An antibody Fv against a RelE/ParE family toxin

The starting design was an antibody Fv set against a type II toxin-antitoxin system RelE/ParE family toxin from Actinomadura, possibly just one domain of it. Nothing was tested at the bench; all structures and effects on binding were computed.

Target: MPRSVRWLAAAWDQLQELPTEMFKDAQRVAGGLMADPCPQDAEPDPEIPDTFIIRTKLIVLFYRLSADEIDIAGVWPDS

Starting design: VH: EVQLVQSGAEVKKPGASVKVSCKASGYTFTDYYMHWVRQAPGQGLEWMGRINLGLGETNYAQKFQGRVTMTRDTSISTAYMELSRLRSDDTAVYYCARSELRYWGQGTLVTVSS VL: QSVLTQPPSVSEAPRQRVTISCSGSSSINRNTPVHWYQQLPGKAPKLLIYYNKERPAGVSDRFSGSKSGTSASLAISGLQSEDEADYYCAAEDLILNKQVFGGGTKLTVL

Structure prediction before any mutation:
């Protein structure tokens, strides 16, 4: 059963401030996590369990993985 | 251009409540959060909480839980912060700020004195 | 408990360079971006640096930011008297879902 994707408050707030191409990239990355919650380019956070970071050419996306949900906890430009 | 214009200064007695307004313009009001931050005289910035302006969901700092209520009226693009059971150490300038705190209102001084 | 620690004051001579540190506690994620705010006397805070190092339009390139791990720095070069202000770092605690401010640093230009 695929997990649901949920944008936590801070991530939603950050998403709305992104330029259009970064906004689209963030939605693409988040959508892809439903099918593959642990893609090859996801790096685990060394200190926080079940927490992962994806860096694209445009953005950094910070998410938490549980049995039922993928919580997008942050998103910002990768510069 | 994004603008946040707050209501004017207030003088209150201990035990009363105050409701500060923040009128937004220059953007789609319901797409964003509004934060409330206060600053007591000579002190630093203190985050009070935030409200999802579209859904109305709130997230309050623990210190203010039970005394603060954040609301909005989407028809007039206005956010509100109400603080109840005021005491003298609630004297501060209260700010609204959008999103990642990029845009700030001008501040509203609330003075609580007997 | 989420904490951002700043020195309470710094000072330096005109035209020199100063740095202001901002250190996160272990409860703030190492990757969380840090923002910096300038507050001139009697004014609302103004965004100075966002996402560790980015400058909004209208902010002088004399202001720069950096971050390594849980430690962030604001640097101000070519100090001028109008730089005398309070400076705050801020970050979202993405685990506790709350905004955290540093205690603020008062800059004096001698």
């Amino acid at each position: 059963m695929p997990r649901s994707v949920r944008w936590l408050a801070a991530a939603w707030d950050q998403l709305q401030e992104l330029p259009t191409e970064m906004f689209k990239d963030a939605q693409r990355v988040a959508g892809g996590l439903m099918a593959d919650p642990c893609p090859q380019d996801a790096e685990p956070d060394p200190e926080i369990p079940d927490t992962f970071i994806i860096r694209t050419k445009l953005i950094v996306l910070f998410y938490r993985l549980s049995a039922d949900e993928i919580d997008i906890a942050g998103v910002w430009p990768d510069s | 251009e994004v603008q946040l214009v707050q209501s004017g200064a207030e003088v209150k007695k201990p035990g009363a409540s105050v409701k500060v307004s923040c009128k937004a313009s220059g953007y789609t009001f319901t797409d964003y959060y509004m934060h409330w931050v206060r600053q007591a005289p000579g002190q630093g910035l203190e985050w009070m909480g935030r409200i999802n302006l579209g859904l109305g969901e709130t997230n309050y700092a623990q210190k203010f839980q039970g005394r603060v209520t954040m609301t909005r009226d989407t028809s007039i693009s206005t956010a509100y912060m109400e603080l109840s059971r005021l005491r003298s150490d609630d004297t501060a300038v209260y700010y609204c700020a959008r999103s990642e705190l990029r845009y700030w209102g001008q501040g509203t001084l609330v003075t609580v004195s007997s | 408990q989420s904490v951002l620690t700043q020195p309470p004051s710094v000072s330096e001579a005109p035209r020199q360079r100063v740095t202001i540190s901002c250190s996160g506690s272990s409860s703030i994620n190492r990757n969380t971006p840090v923002h910096w705010y300038q507050q001139l006397p009697g004014k609302a805070p103004k965004l100075l640096i966002y996402y560790n190092k980015e400058r909004p339009a209208g902010v002088s390139d004399r202001f720069s930011g950096s971050k390594s791990g849980t430690s962030a720095s604001l640097a101000i070069s070519g100090l001028q008297s109008e730089d005398e202000a309070d400076y705050y770092c801020a970050a979202e605690d993405l685990i506790l879902n709350k905004q955290v401010f540093g205690g603020g640093t008062k800059l004096t230009v001698l």

Numbering runs sequentially along each chain, and binder residues are marked heavy or light. The heavy chain lay along the target helix spanning A9 to E17, with heavy Y33 against A9, W12 and D13, heavy H35 hydrogen-bonded to D13 and heavy R98 in a salt bridge with E17. The light chain covered strand residues F62 and W76 and reached the loop bearing D45 and I48.

Carrying light K53->Q, the first mutant was predicted to bind more weakly than the parent sequence, the best design at any given point. This CDR-L2 lysine had rested against target S79, and the mutant could not be placed reliably. The lysine's reach or charge may have mattered.

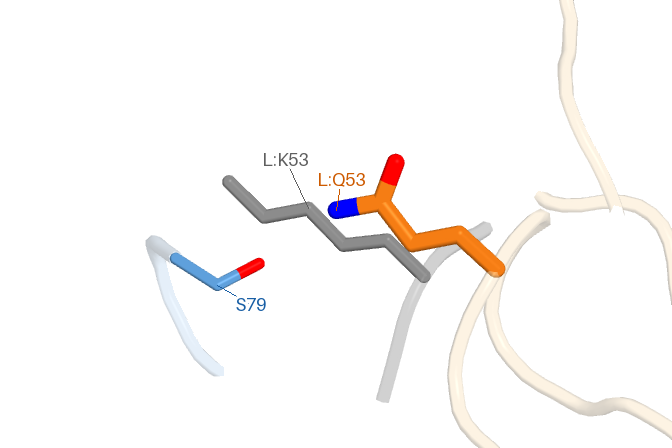
Light K53->Q beside target S79, with the old side chain gray, the new one orange and the target blue. Each close-up shows one of several predicted models, with close polar atoms joined by dashes; the text follows the consensus of the predictions, so the two can differ.

Heavy L55->N seemed to help binding in the model and was carried forward. Neither residue at this CDR-H2 position touched the target consistently, so the effect was presumably indirect. Heavy D31, Y32 and Y33 gained hydrogen bonds to target W12, E17 and D13, respectively. Heavy H35 and R98 lost their links to the helix, while heavy E100 no longer crowded the like charge of D13.

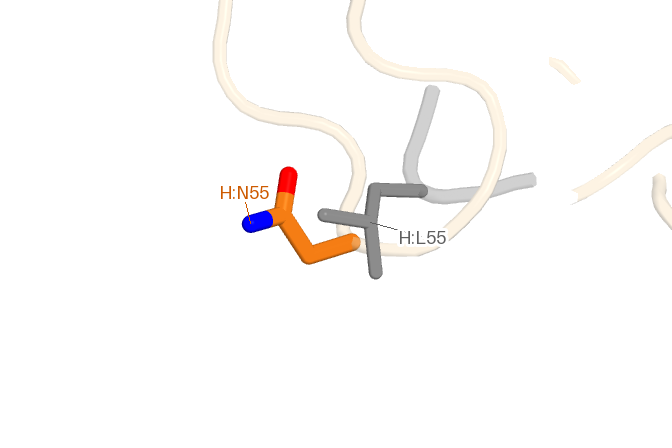
Heavy L55->N, with no target residue near enough to draw.

Benchmarked against the new parent sequence, light N97->W ranked far lower for predicted binding. The CDR-L3 asparagine had only grazed target L8 and A9, and the mutant found no dependable pose. A bulky, rigid indole probably fitted poorly at the start of the helix.

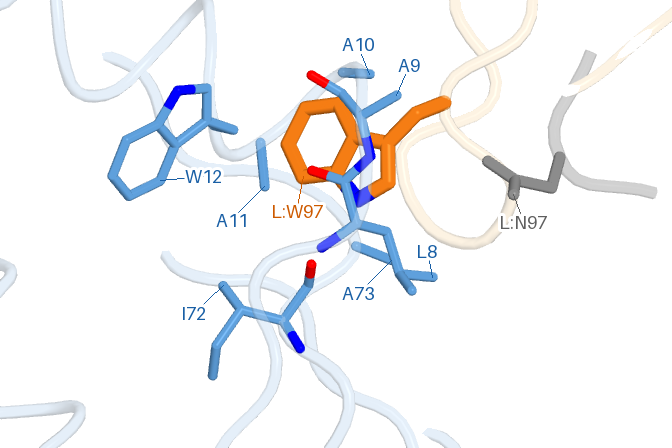
Light N97->W overlaid on the parent's pose, near target L8, A9, A10 and A73.

For light Y51->T, the bottom line was much poorer predicted binding. The CDR-L2 tyrosine had lain against target Q14, W76 and P77, a span that threonine is likely too short to cover. No convincing complex emerged.

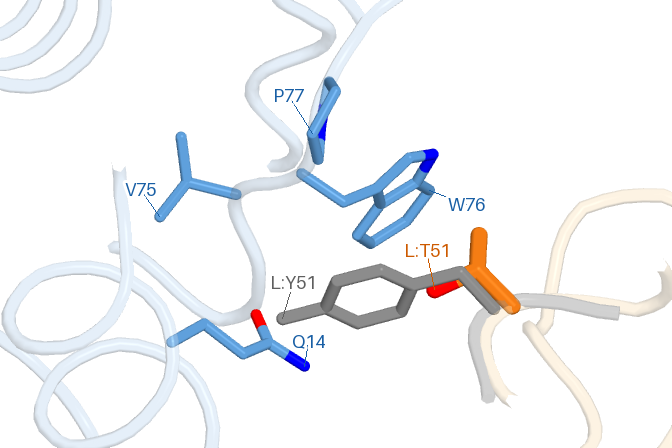
Light Y51->T overlaid on the parent's pose, near target Q14, W76 and P77.

With heavy Y32->R/light N97->Y, the modelled interaction was far weaker than the parent's. Heavy Y32, in CDR-H1, had packed against target Q16 and E17 and hydrogen-bonded to the latter. Losing that ring, or again putting an aromatic at light 97, could explain the uncertain pose, but the two effects could not be separated.

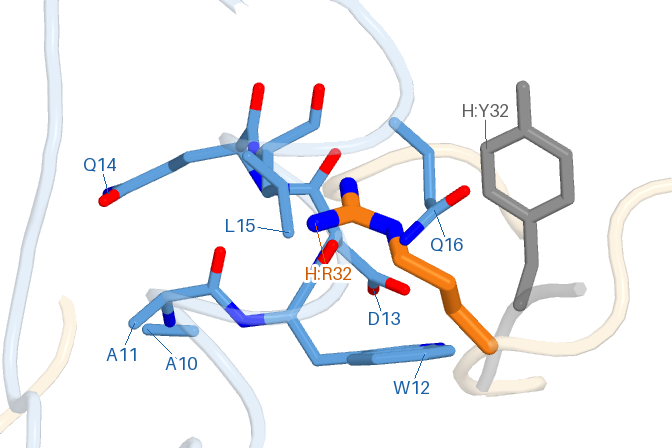
Heavy Y32->R overlaid on the parent's pose, near target W12, D13 and Q16.

Light N29->T appeared to hurt computed binding. In CDR-L1, asparagine had brushed target D45, E47 and I48, whereas threonine made no lasting contact, perhaps for lack of reach. Heavy R98 regained its salt bridge, but light R30 left target P46, and heavy Y32 and E100 lost hydrogen bonds to the helix.

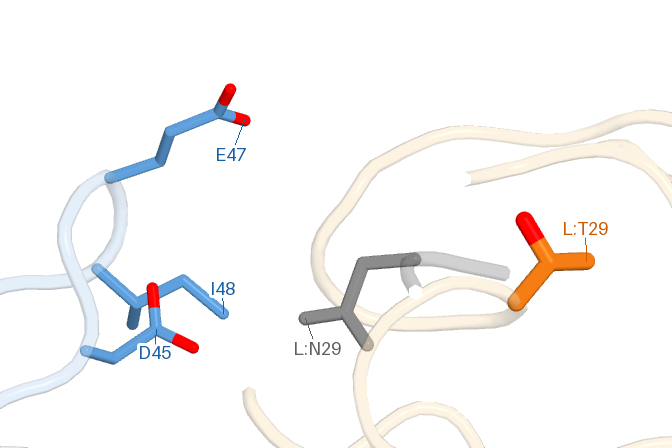
Light N29->T near target D45, E47 and I48.

Set against the parent sequence, light R30->G ranked far lower in predicted binding. The arginine had leaned on target P46, in an acidic loop that should suit a positive charge. Glycine removed the side chain and may have loosened CDR-L1, and the placement became unreliable.

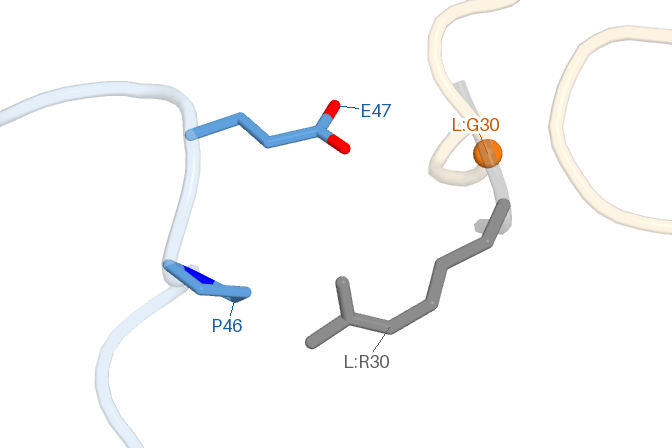
Light R30->G overlaid on the parent's pose, near target P46 and E47.

The verdict on heavy Y32->A/light E92->D was much poorer modelled binding. Alanine could not supply the tyrosine's contacts with target Q16 and E17, and aspartate shortened a CDR-L3 side chain that had sat against A10. Either could have cost the mutant a well-defined pose.

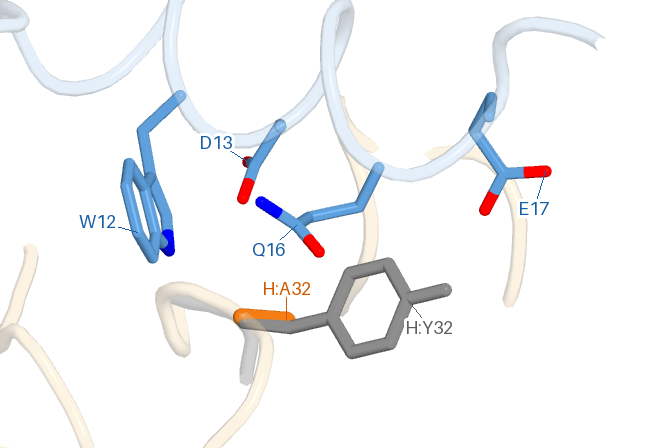
Heavy Y32->A near target W12, D13, Q16 and E17.

Carrying heavy S99->D, the binder was expected to interact far more weakly than its parent. The CDR-H3 serine had hydrogen-bonded to target E17. A carboxylate there would likely be repelled by both E17 and D13, and the model settled on no clear arrangement.

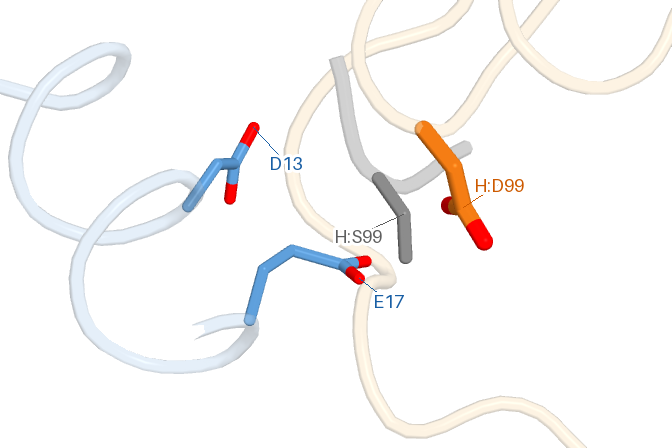
Heavy S99->D near target D13 and E17.

Heavy Y33->P looked harmful to predicted binding. The CDR-H1 tyrosine had covered target A9, W12 and D13, with a backbone hydrogen bond to D13. Proline, which has neither an aromatic ring nor a backbone NH, kept only the packing on D13. Heavy R98 recovered its salt bridge, but heavy Y32 and light Y51 and L94 each gave up contact.

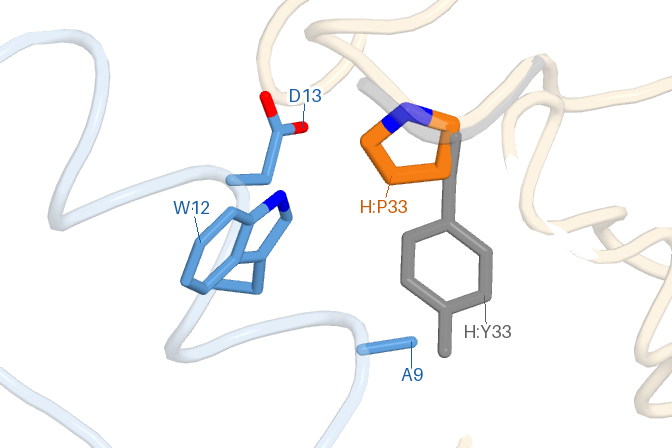
Heavy Y33->P near target A9, W12 and D13.

Compared with the parent sequence, heavy R102->N ranked far lower for computed binding. This CDR-H3 arginine had scarcely met target E17, so direct contact did not explain the result or the doubtful pose. Its charge may have offset the acidity of the helix.

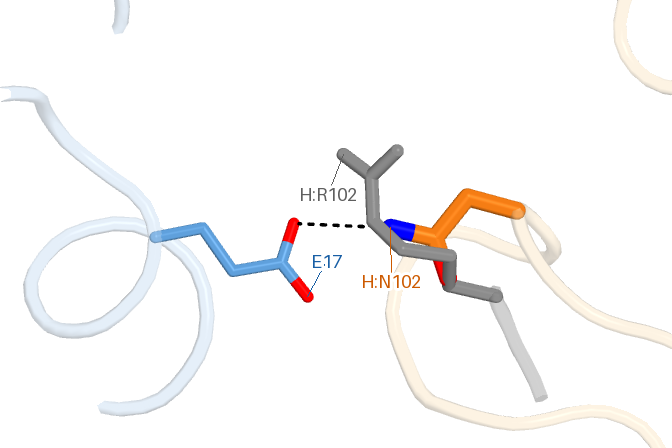
Heavy R102->N near target E17.

For light P33->I, the upshot was much poorer predicted binding. The proline had packed against target W76, a common pairing of rings. Branched isoleucine may have spoiled that fit or the shape of CDR-L1, and no trustworthy pose resulted.

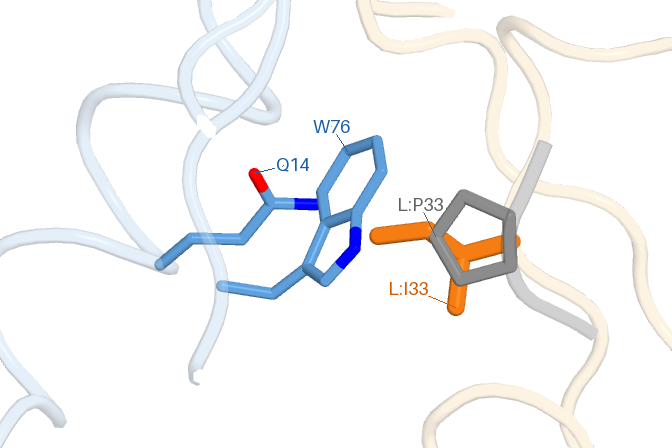
Light P33->I overlaid on the parent's pose, near target Q14 and W76.

With heavy Y32->N/light I95->M, the predicted interaction was weaker than the parent's. The pair replaced both the ring against target Q16 and E17 and the CDR-L3 isoleucine against I48. The mutant's placement was uncertain, and neither mutation could be singled out.

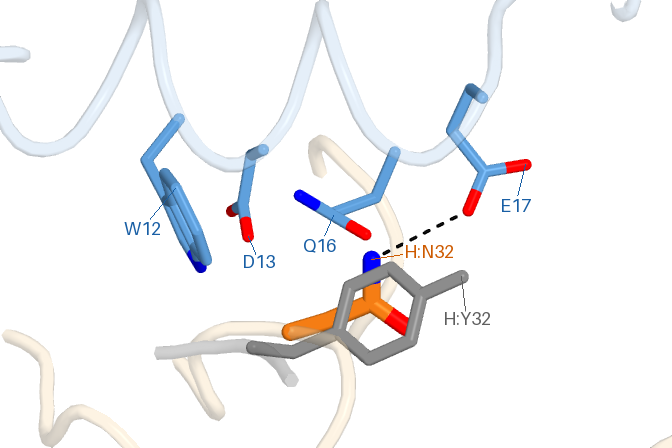
Heavy Y32->N near target W12, D13, Q16 and E17.

Heavy S99->E seemed to hurt modelled binding badly. Like aspartate, glutamate replaced the hydroxyl bonded to target E17 with an acid and gave no reliable pose. The extra length was no remedy, which pointed to charge as a likely cause.

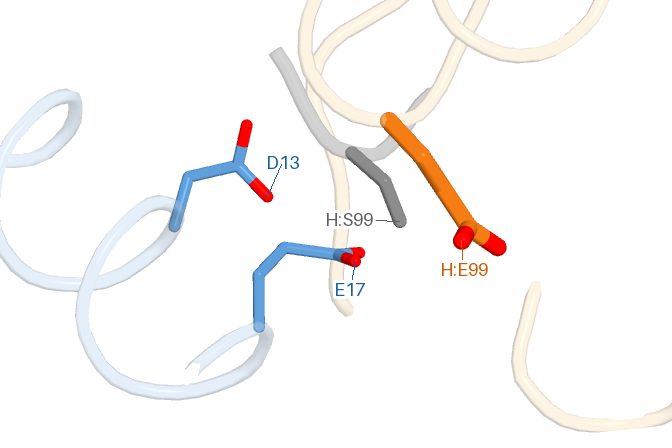
Heavy S99->E near target D13 and E17.

Benchmarked against the parent sequence, light E54->K/N97->Q ranked far higher for predicted binding, and both mutations were kept. In CDR-L2, where glutamate had made no consistent contact, lysine met target P77 and hydrogen-bonded to the S79 backbone. Glutamine packed against L8 and A10 and bonded to the backbone of A9, A10 and A73, suggesting that a slim amide with more reach suited this site. Heavy H35 and R50 engaged D13 and heavy R98 paired with E17, while the hydrogen bonds from heavy D31, Y32 and Y33 disappeared. Neither mutation was tried alone, so they shared the credit.

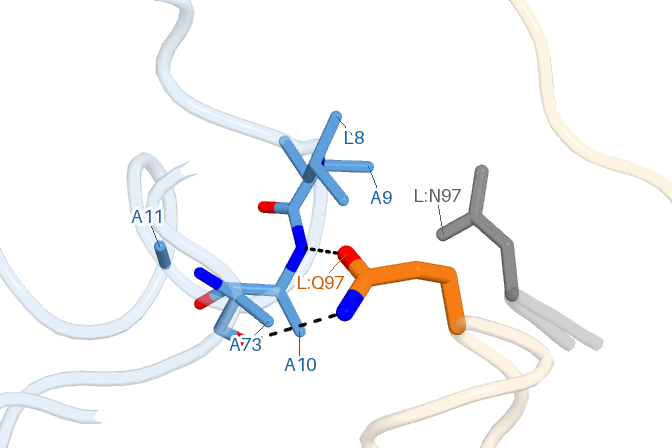
Light N97->Q near target L8, A9, A10 and A73.

The bottom line on light N29->H was improved predicted binding, and it joined the parent sequence. Asparagine had only skimmed target D45, I48 and F62. Histidine hydrogen-bonded to D45 and packed against F62, its polar ring apparently serving both neighbours. Light K54 slipped off P77.

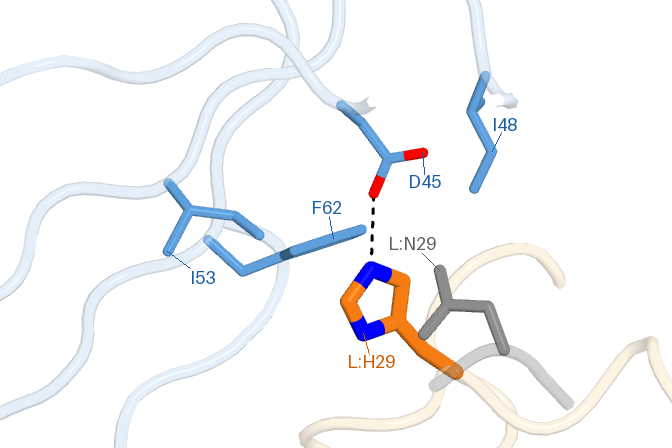
Light N29->H near target D45, I48, I53 and F62.

Carrying heavy Y33->F, the binder roughly matched the parent sequence in predicted binding, so tyrosine stayed. Phenylalanine covered the same target residues, A9, W12 and D13, although heavy R50 lost touch with A9. The hydroxyl therefore seemed dispensable.

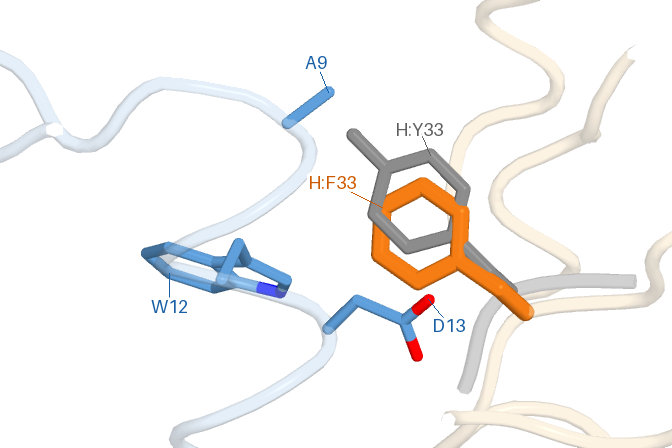
Heavy Y33->F near target A9, W12 and D13.

The best design combined heavy L55->N with light N29->H/E54->K/N97->Q. Its interface was modelled with confidence, and its predicted binding was far better than the start's.

Final design: VH: EVQLVQSGAEVKKPGASVKVSCKASGYTFTDYYMHWVRQAPGQGLEWMGRINLGNGETNYAQKFQGRVTMTRDTSISTAYMELSRLRSDDTAVYYCARSELRYWGQGTLVTVSS VL: QSVLTQPPSVSEAPRQRVTISCSGSSSIHRNTPVHWYQQLPGKAPKLLIYYNKKRPAGVSDRFSGSKSGTSASLAISGLQSEDEADYYCAAEDLILQKQVFGGGTKLTVL

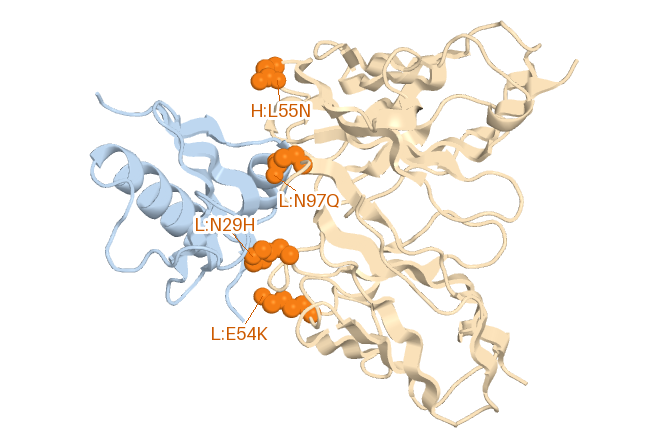
The final complex, with the target pale blue, the binder pale orange and side chains that differ from the start as orange spheres.

Along the target's acidic helix, the predictions favored positive charges and hydrogen-bond donors: heavy H35, R50 and S99 at D13, and heavy R98 and R102 at E17. They also favored an aromatic at heavy 33, over A9 and W12. Heavy Y32 remained against Q16 and E17, though it was never mutated alone. Light Q97 bonded to the backbone at the helix's start and came paired with light K54, which held no steady contact in the end.

Across the strands, the favored design kept light P33, Y51 and L94 against target W76, and light L94 and I95 against F62. At the D45 loop, the predictions preferred histidine at light 29 and arginine at light 30. Away from the core, they preferred asparagine at heavy 55 and lysine at light 53. They argued against acids at heavy 99, proline at heavy 33, bulky aromatics at light 97, isoleucine at light 33, and shortening light R30, light Y51 or heavy R102.